# Designing a minibinder against Weissella acylphosphatase

A tyrosine stands on a loop of Weissella acylphosphatase, just after a proline, offering a broad aromatic ring to a binder. Nearby lie a glycine-rich loop, several arginines and a helix bearing two more aromatic rings.

Target sequence: MIAKKVIVRGRVQGVGFRYFTKQLADKLGVTGVVWNASDGSVRIEAQADETVMTDFVNGVKVSPSPYGRVDSVESEIIPVDESRRVFKAI

The starting design is a four-helix minibinder of 94 residues: MSLKEIQRESLIKMVREFLERNGLSGALSDKKIEELVKAGMVVQKTAVAEAEENGWTEEQLIKKLSENAQKLFKEAGASDISTDKIYEYLKEIL

Predicted starting complex, target first:
Amino acid sequence: MIAKKVIVRGRVQGVGFRYFTKQLADKLGVTGVVWNASDGSVRIEAQADETVMTDFVNGVKVSPSPYGRVDSVESEIIPVDESRRVFKAI
Amino acid sequence: MSLKEIQRESLIKMVREFLERNGLSGALSDKKIEELVKAGMVVQKTAVAEAEENGWTEEQLIKKLSENAQKLFKEAGASDISTDKIYEYLKEIL
Repeated sequence: MIAKKVIVRGRVQGVGFRYFTKQLADKLGVTGVVWNASDGSVRIEAQADETVMTDFVNGVKVSPSPYGRVDSVESEIIPVDESRRVFKAI
Repeated sequence: MSLKEIQRESLIKMVREFLERNGLSGALSDKKIEELVKAGMVVQKTAVAEAEENGWTEEQLIKKLSENAQKLFKEAGASDISTDKIYEYLKEIL
């Protein structure tokens, strides 16, 4: 089990990025949260085992949304929050 | 399952949720919904490319996506769905 904070930049707001990220996360079994930040980025906190996390981040890099364009992805390891049981778009 | 397939299934779910929210759960068969989503992936990708090329605002893009979706619903046999209701849903979701 690993947790990551992910910052996604590009055409990522207004194109359903949060919705499609939740669909991807639910399909892969990722818990966490995704939200729009005021700087135009999409922020994600995700938790999964390492193999699932790799698949999730790769999907984010290509864009979960068919309408989005991902220009950059930054990630860092964060502490696991054991209370997280679902993936939420907020 | 590939990312493209996940995207397609996600769009099918989105269409079903929209129809259910508006009391239209039986308006389209599963096959019609799948056909609508397949056609929509092509049409909406073209709209996004046009938005990027022409510097559209988010509102302008969502309006175009909604107009395209209304035409697709009409072609699939669900002609009573207003563009305004589609716009409100997409603005909330997208």

Nothing here was measured: all structures and effects on binding are computed predictions. Each mutant is made from, and compared with, the best design so far, called the template. Changed residues always belong to the binder.

## Leu65 to Val

What does a shorter hydrophobic side chain do in helix 3? Predicted binding is unchanged. Neither residue holds a steady contact with the target, so the template stays.

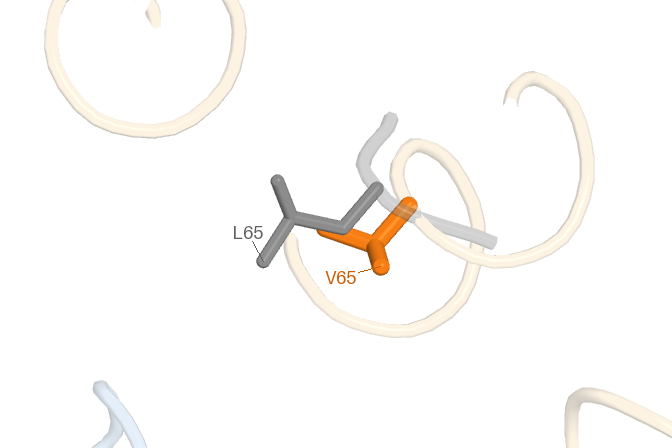
Leu65 to Val, with the old side chain gray and the new one orange; target residues, blue in these close-ups, are too distant to draw here. In every panel, a dashed line is a polar contact in that particular model; the text goes by what most predictions agree on, which may be fewer bonds.

## Val48 to Ala

And if this helix 2 valine is trimmed? The predicted effect is neutral. Valine rests against the target's Tyr67, while alanine only grazes it, suggesting that this contact contributes little. Valine is retained.

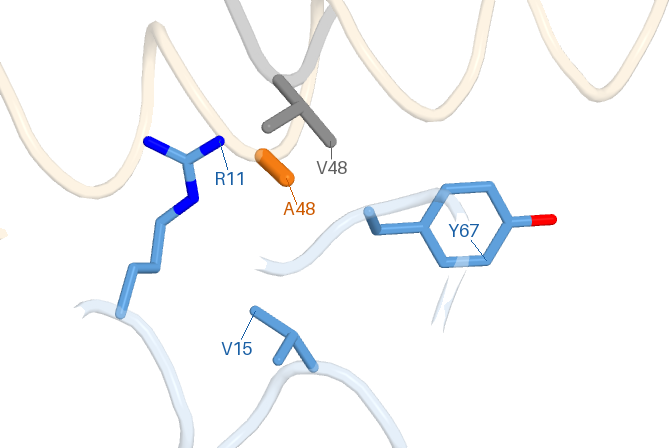
Val48 to Ala, with target Arg11, Val15 and Tyr67.

## Met14 to Phe

How does an aromatic ring fare in helix 1? It leaves predicted binding unchanged. Phenylalanine preserves methionine's packing and backbone hydrogen bond with target Tyr19, but loses the contact with target Phe20. Methionine stays.

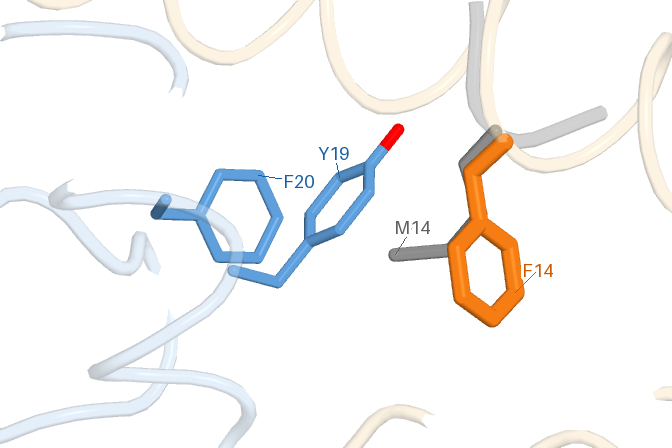
Met14 to Phe, with target Tyr19 and Phe20.

## Glu52 to Asp and Leu61 to Glu

What follows from a shorter acid in helix 2 and a new one in helix 3? The predicted effect is negative. Position 52 moves its salt bridge from target Arg69 to target Arg11. Glu61 pairs with that same arginine, which leucine hardly reached, and binder Val48 leaves target Tyr67. New salt bridges evidently need not mean a gain, and both changes are dropped.

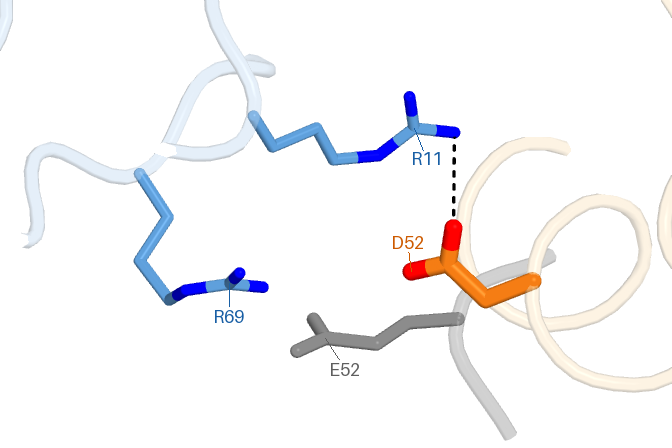
Glu52 to Asp, with target Arg11 and Arg69.

## Gln7 to Leu and Lys13 to Ser

Does replacing two long polar side chains in helix 1 matter? Predicted binding is reduced. Leu7 lies against target Phe20 and Pro66, but cannot make glutamine's hydrogen bonds to the backbone of target Ser63 and Pro64. Ser13 loses lysine's hydrogen bond to target Gln23. Either loss could be responsible, and neither change is kept.

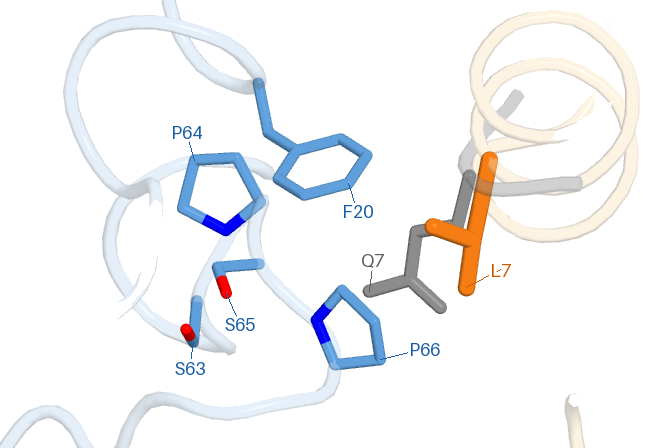
Gln7 to Leu, with target Phe20 and Ser63 through Pro66.

## Gln44 to Pro

What happens with proline in helix 2? The predicted effect is negative. Both residues touch target Tyr67, so that contact does not explain it. Proline lacks the backbone NH used in helical hydrogen bonding and may strain the helix. Glutamine remains.

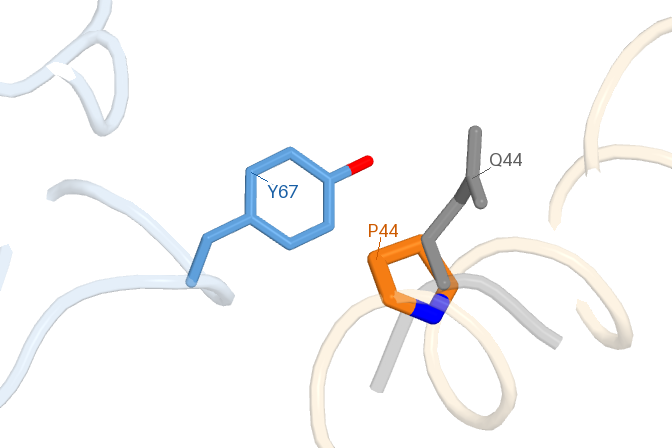
Gln44 to Pro, with target Tyr67.

## Leu94 to Ser

How does a small polar residue do at the binder's C-terminus? Predicted binding is greatly improved. Leucine packs against target Val15 and Gly16, with backbone-to-backbone hydrogen bonds to target Gly14 and Gly16. Serine instead nestles against Gly14, and its backbone bonds to target Asn36. Elsewhere, binder Glu17 gains a hydrogen bond to target Tyr19.

A glycine-rich loop exposes polar backbone groups, which probably suit a compact, polar neighbor. This mutant becomes the template.

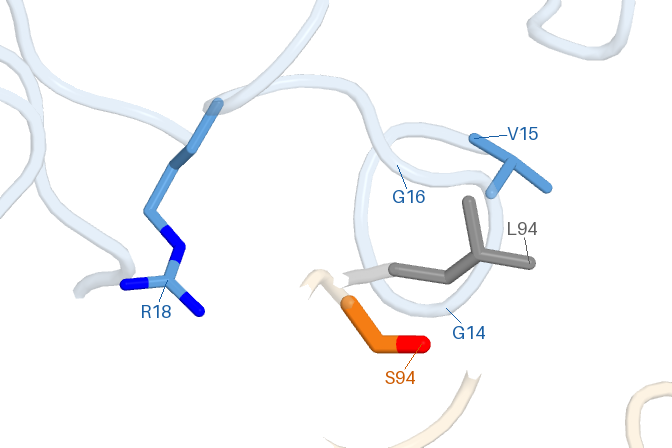
Leu94 to Ser, with target Gly14, Val15, Gly16 and Arg18.

## Ile62 to Met

What about an unbranched side chain in helix 3? The predicted effect is positive. Methionine settles against target Gly14, which isoleucine only brushes, perhaps because it is longer and more flexible. Binder Trp56 and Leu61 also engage target Arg11, and binder Glu58 meets target Gln13. Met62 joins Ser94 in the template.

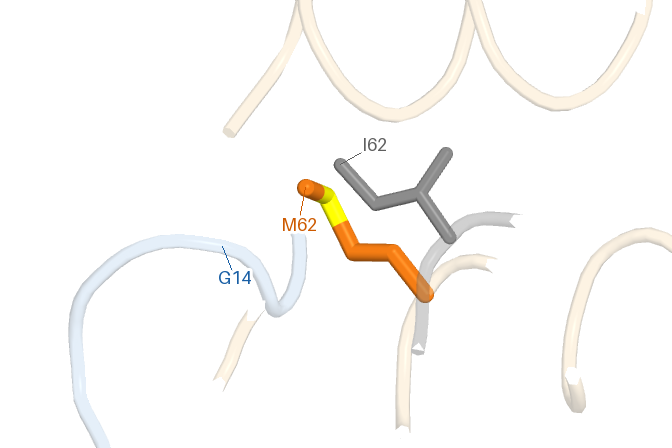
Ile62 to Met, with target Gly14.

## Ser94 to Arg

What if the chain ends in a long, positive residue? Predicted binding is reduced. In this template, serine touches target Gly14 and forms hydrogen bonds with target Asn36 and the backbone of target Gly16. Arginine only skims these residues. Its bulk, or its charge near target Arg18, may be the obstacle. Serine stays.

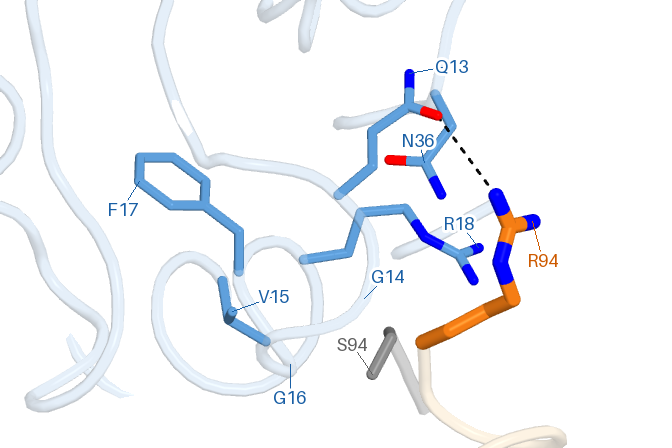
Ser94 to Arg, with target Gln13 through Arg18 and Asn36.

## Ile6 to Phe and Met62 to Asn

How do a ring in helix 1 and an amide in helix 3 combine? Their predicted effect is neutral. Phe6 keeps isoleucine's contacts with target Leu24 and Lys27 and adds target Gln23 and Pro64. Meanwhile, Asn62 draws back from target Gly14, and binder Glu9 loses its salt bridge to Lys27. Gains and losses may cancel, and the template stands.

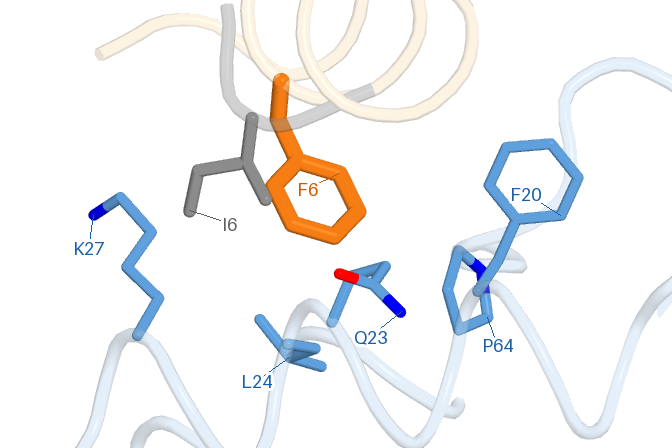
Ile6 to Phe, with target Phe20, Gln23, Leu24, Lys27 and Pro64.

## Ser94 to Ile

And a branched hydrophobic residue at the terminus? The predicted effect is strongly negative. Isoleucine still touches target Gly14, and its backbone bonds to target Arg18, but serine's hydrogen bonds to target Gly16 and Asn36 disappear. Serine is retained: its advantage over leucine, arginine and isoleucine suggests that this spot favors something small and polar.

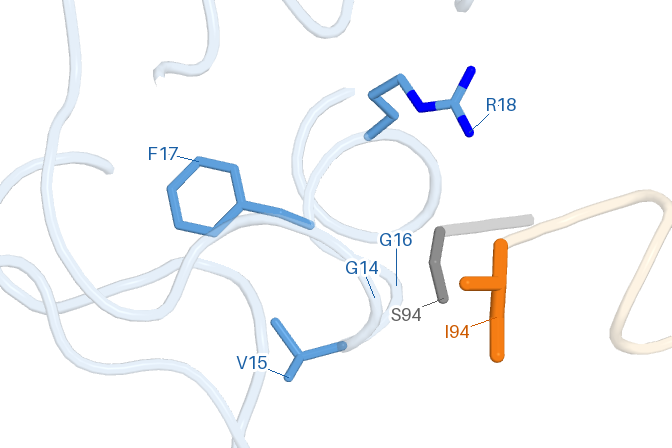
Ser94 to Ile, with target Gly14 through Arg18.

## Glu52 to Asp

What does this helix 2 change do alone? Predicted binding is unchanged. Either acid now forms salt bridges with both target Arg11 and Arg69, so glutamate stays. This points toward Leu61 to Glu as the problem in the earlier pair, although the template has since changed.

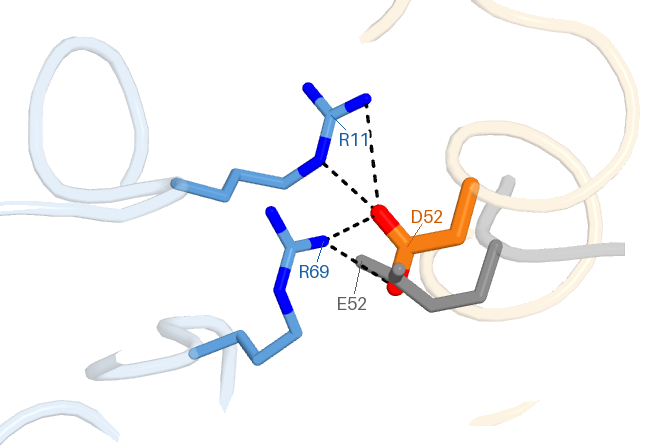
Glu52 to Asp, with target Arg11 and Arg69.

## Glu92 to Ile

Does removing a charge from helix 4 make a difference? The predicted effect is neutral. Glutamate's backbone hydrogen bond to target Arg18 fades to a marginal contact, apparently at little cost. The change is not adopted.

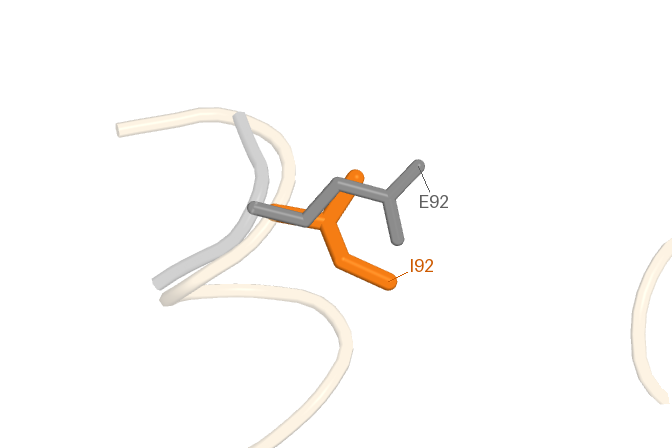
Glu92 to Ile, with no target residue near enough to draw.

## Glu58 to Pro and Met62 to Ile

What comes of proline early in helix 3, together with a return to isoleucine? Predicted binding is unchanged. Pro58 largely gives up glutamate's packing against target Gln13 and Gly14. Here Ile62 does reach Gly14, so methionine's advantage may depend on its neighbors. The template is kept.

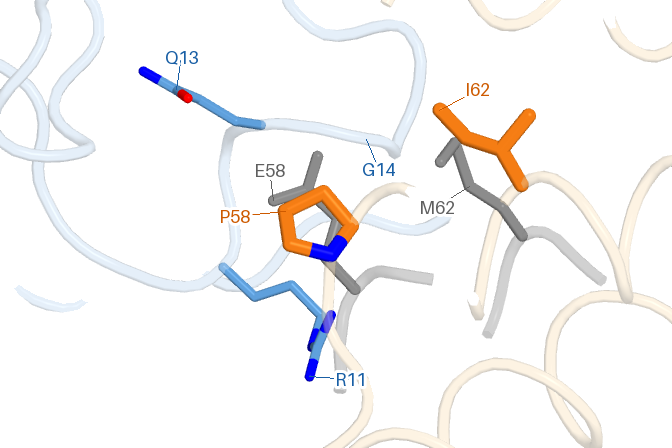
Glu58 to Pro and Met62 to Ile, with target Arg11, Gln13 and Gly14.

## Lys13 to Asp and Glu92 to Met

How about reversing a charge in helix 1 and removing one in helix 4? Together, their predicted effect is neutral. Asp13 loses the hydrogen bond to target Gln23, and Met92 has no lasting contact with target Arg18. Neither is carried forward. Since lysine's bond seems dispensable, the earlier decline more likely came from replacing Gln7, though that change is never tested alone.

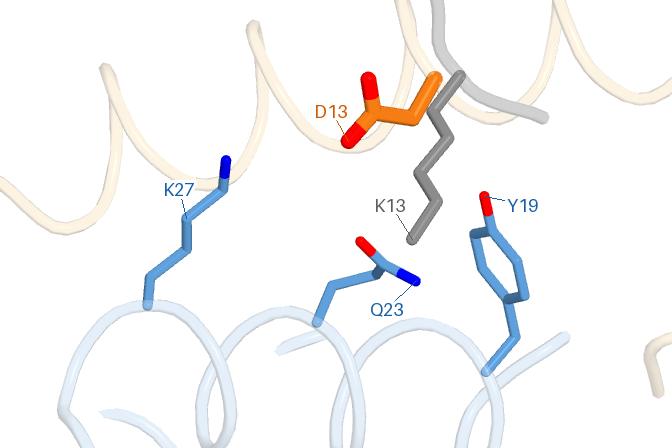
Lys13 to Asp, with target Tyr19, Gln23 and Lys27.

## Leu65 to Val and Ile93 to Leu

What do two conservative swaps in helices 3 and 4 bring? Predicted binding is improved. Position 65, which touches target Tyr67 in this template, continues to do so, and position 93 stays against target Tyr19. Elsewhere, binder Glu58 leaves target Gln13 and Gly14 for a salt bridge with target Arg11, and binder Met14 regains target Phe20.

The new shapes may let the helices settle differently. Val65 alone was neutral on an older template, which does not establish which change matters here. Both enter the template.

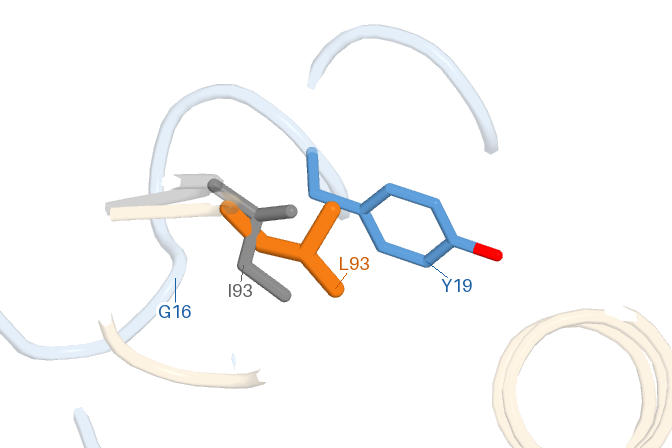
Ile93 to Leu, with target Gly16 and Tyr19.

## Glu92 to Lys

What does a charge reversal do in helix 4? Predicted binding is unchanged. Both residues only graze target Arg18, probably too loosely for charge to matter. Glutamate stays.

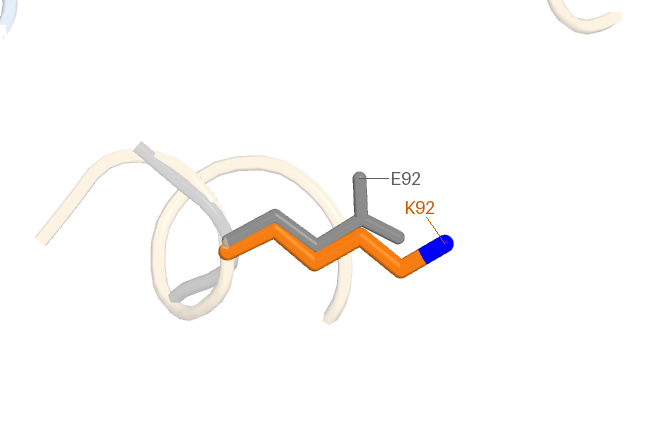
Glu92 to Lys, with no target residue near enough to draw.

## The resulting design

The best design carries Ile62 to Met, Leu65 to Val, Ile93 to Leu and Leu94 to Ser. Its predicted binding is greatly improved over the start, and its interface is modelled with confidence.

Final sequence: MSLKEIQRESLIKMVREFLERNGLSGALSDKKIEELVKAGMVVQKTAVAEAEENGWTEEQLMKKVSENAQKLFKEAGASDISTDKIYEYLKELS

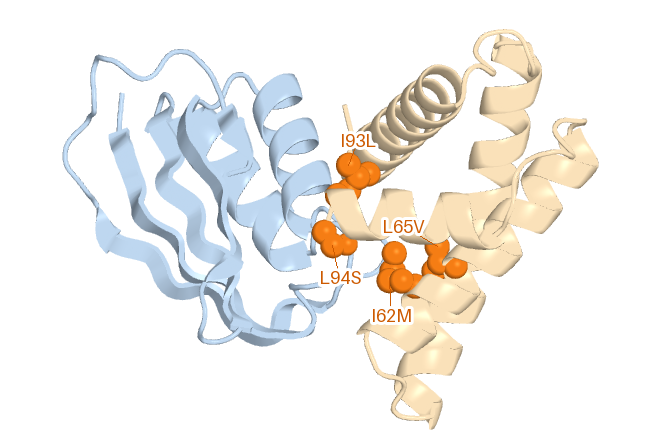
The final complex, with the target pale blue, the binder pale orange and the changed side chains as orange spheres.

## What the predictions favor

The clearest preference is for a small polar residue at binder position 94, where serine bonds to the target's Gly16, Arg18 and Asn36.

The target's aromatic rings are mostly met by nonpolar side chains. Binder Leu11, Met14 and Leu93 cover target Tyr19 and Phe20, while binder Gln44, Val48, Leu61, Met62 and Val65 surround target Tyr67. Around these patches, the predictions favor acids at binder positions 52 and 58, facing the target's Arg11 and Arg69, and probably a hydrogen-bonding side chain at binder position 7 for the backbone of target Ser63 and Pro64.

Binder positions 13 and 92 appear tolerant. The predictions argue against bulky residues at 94 and proline at 44 and, less certainly, against leucine at 7 and glutamate at 61.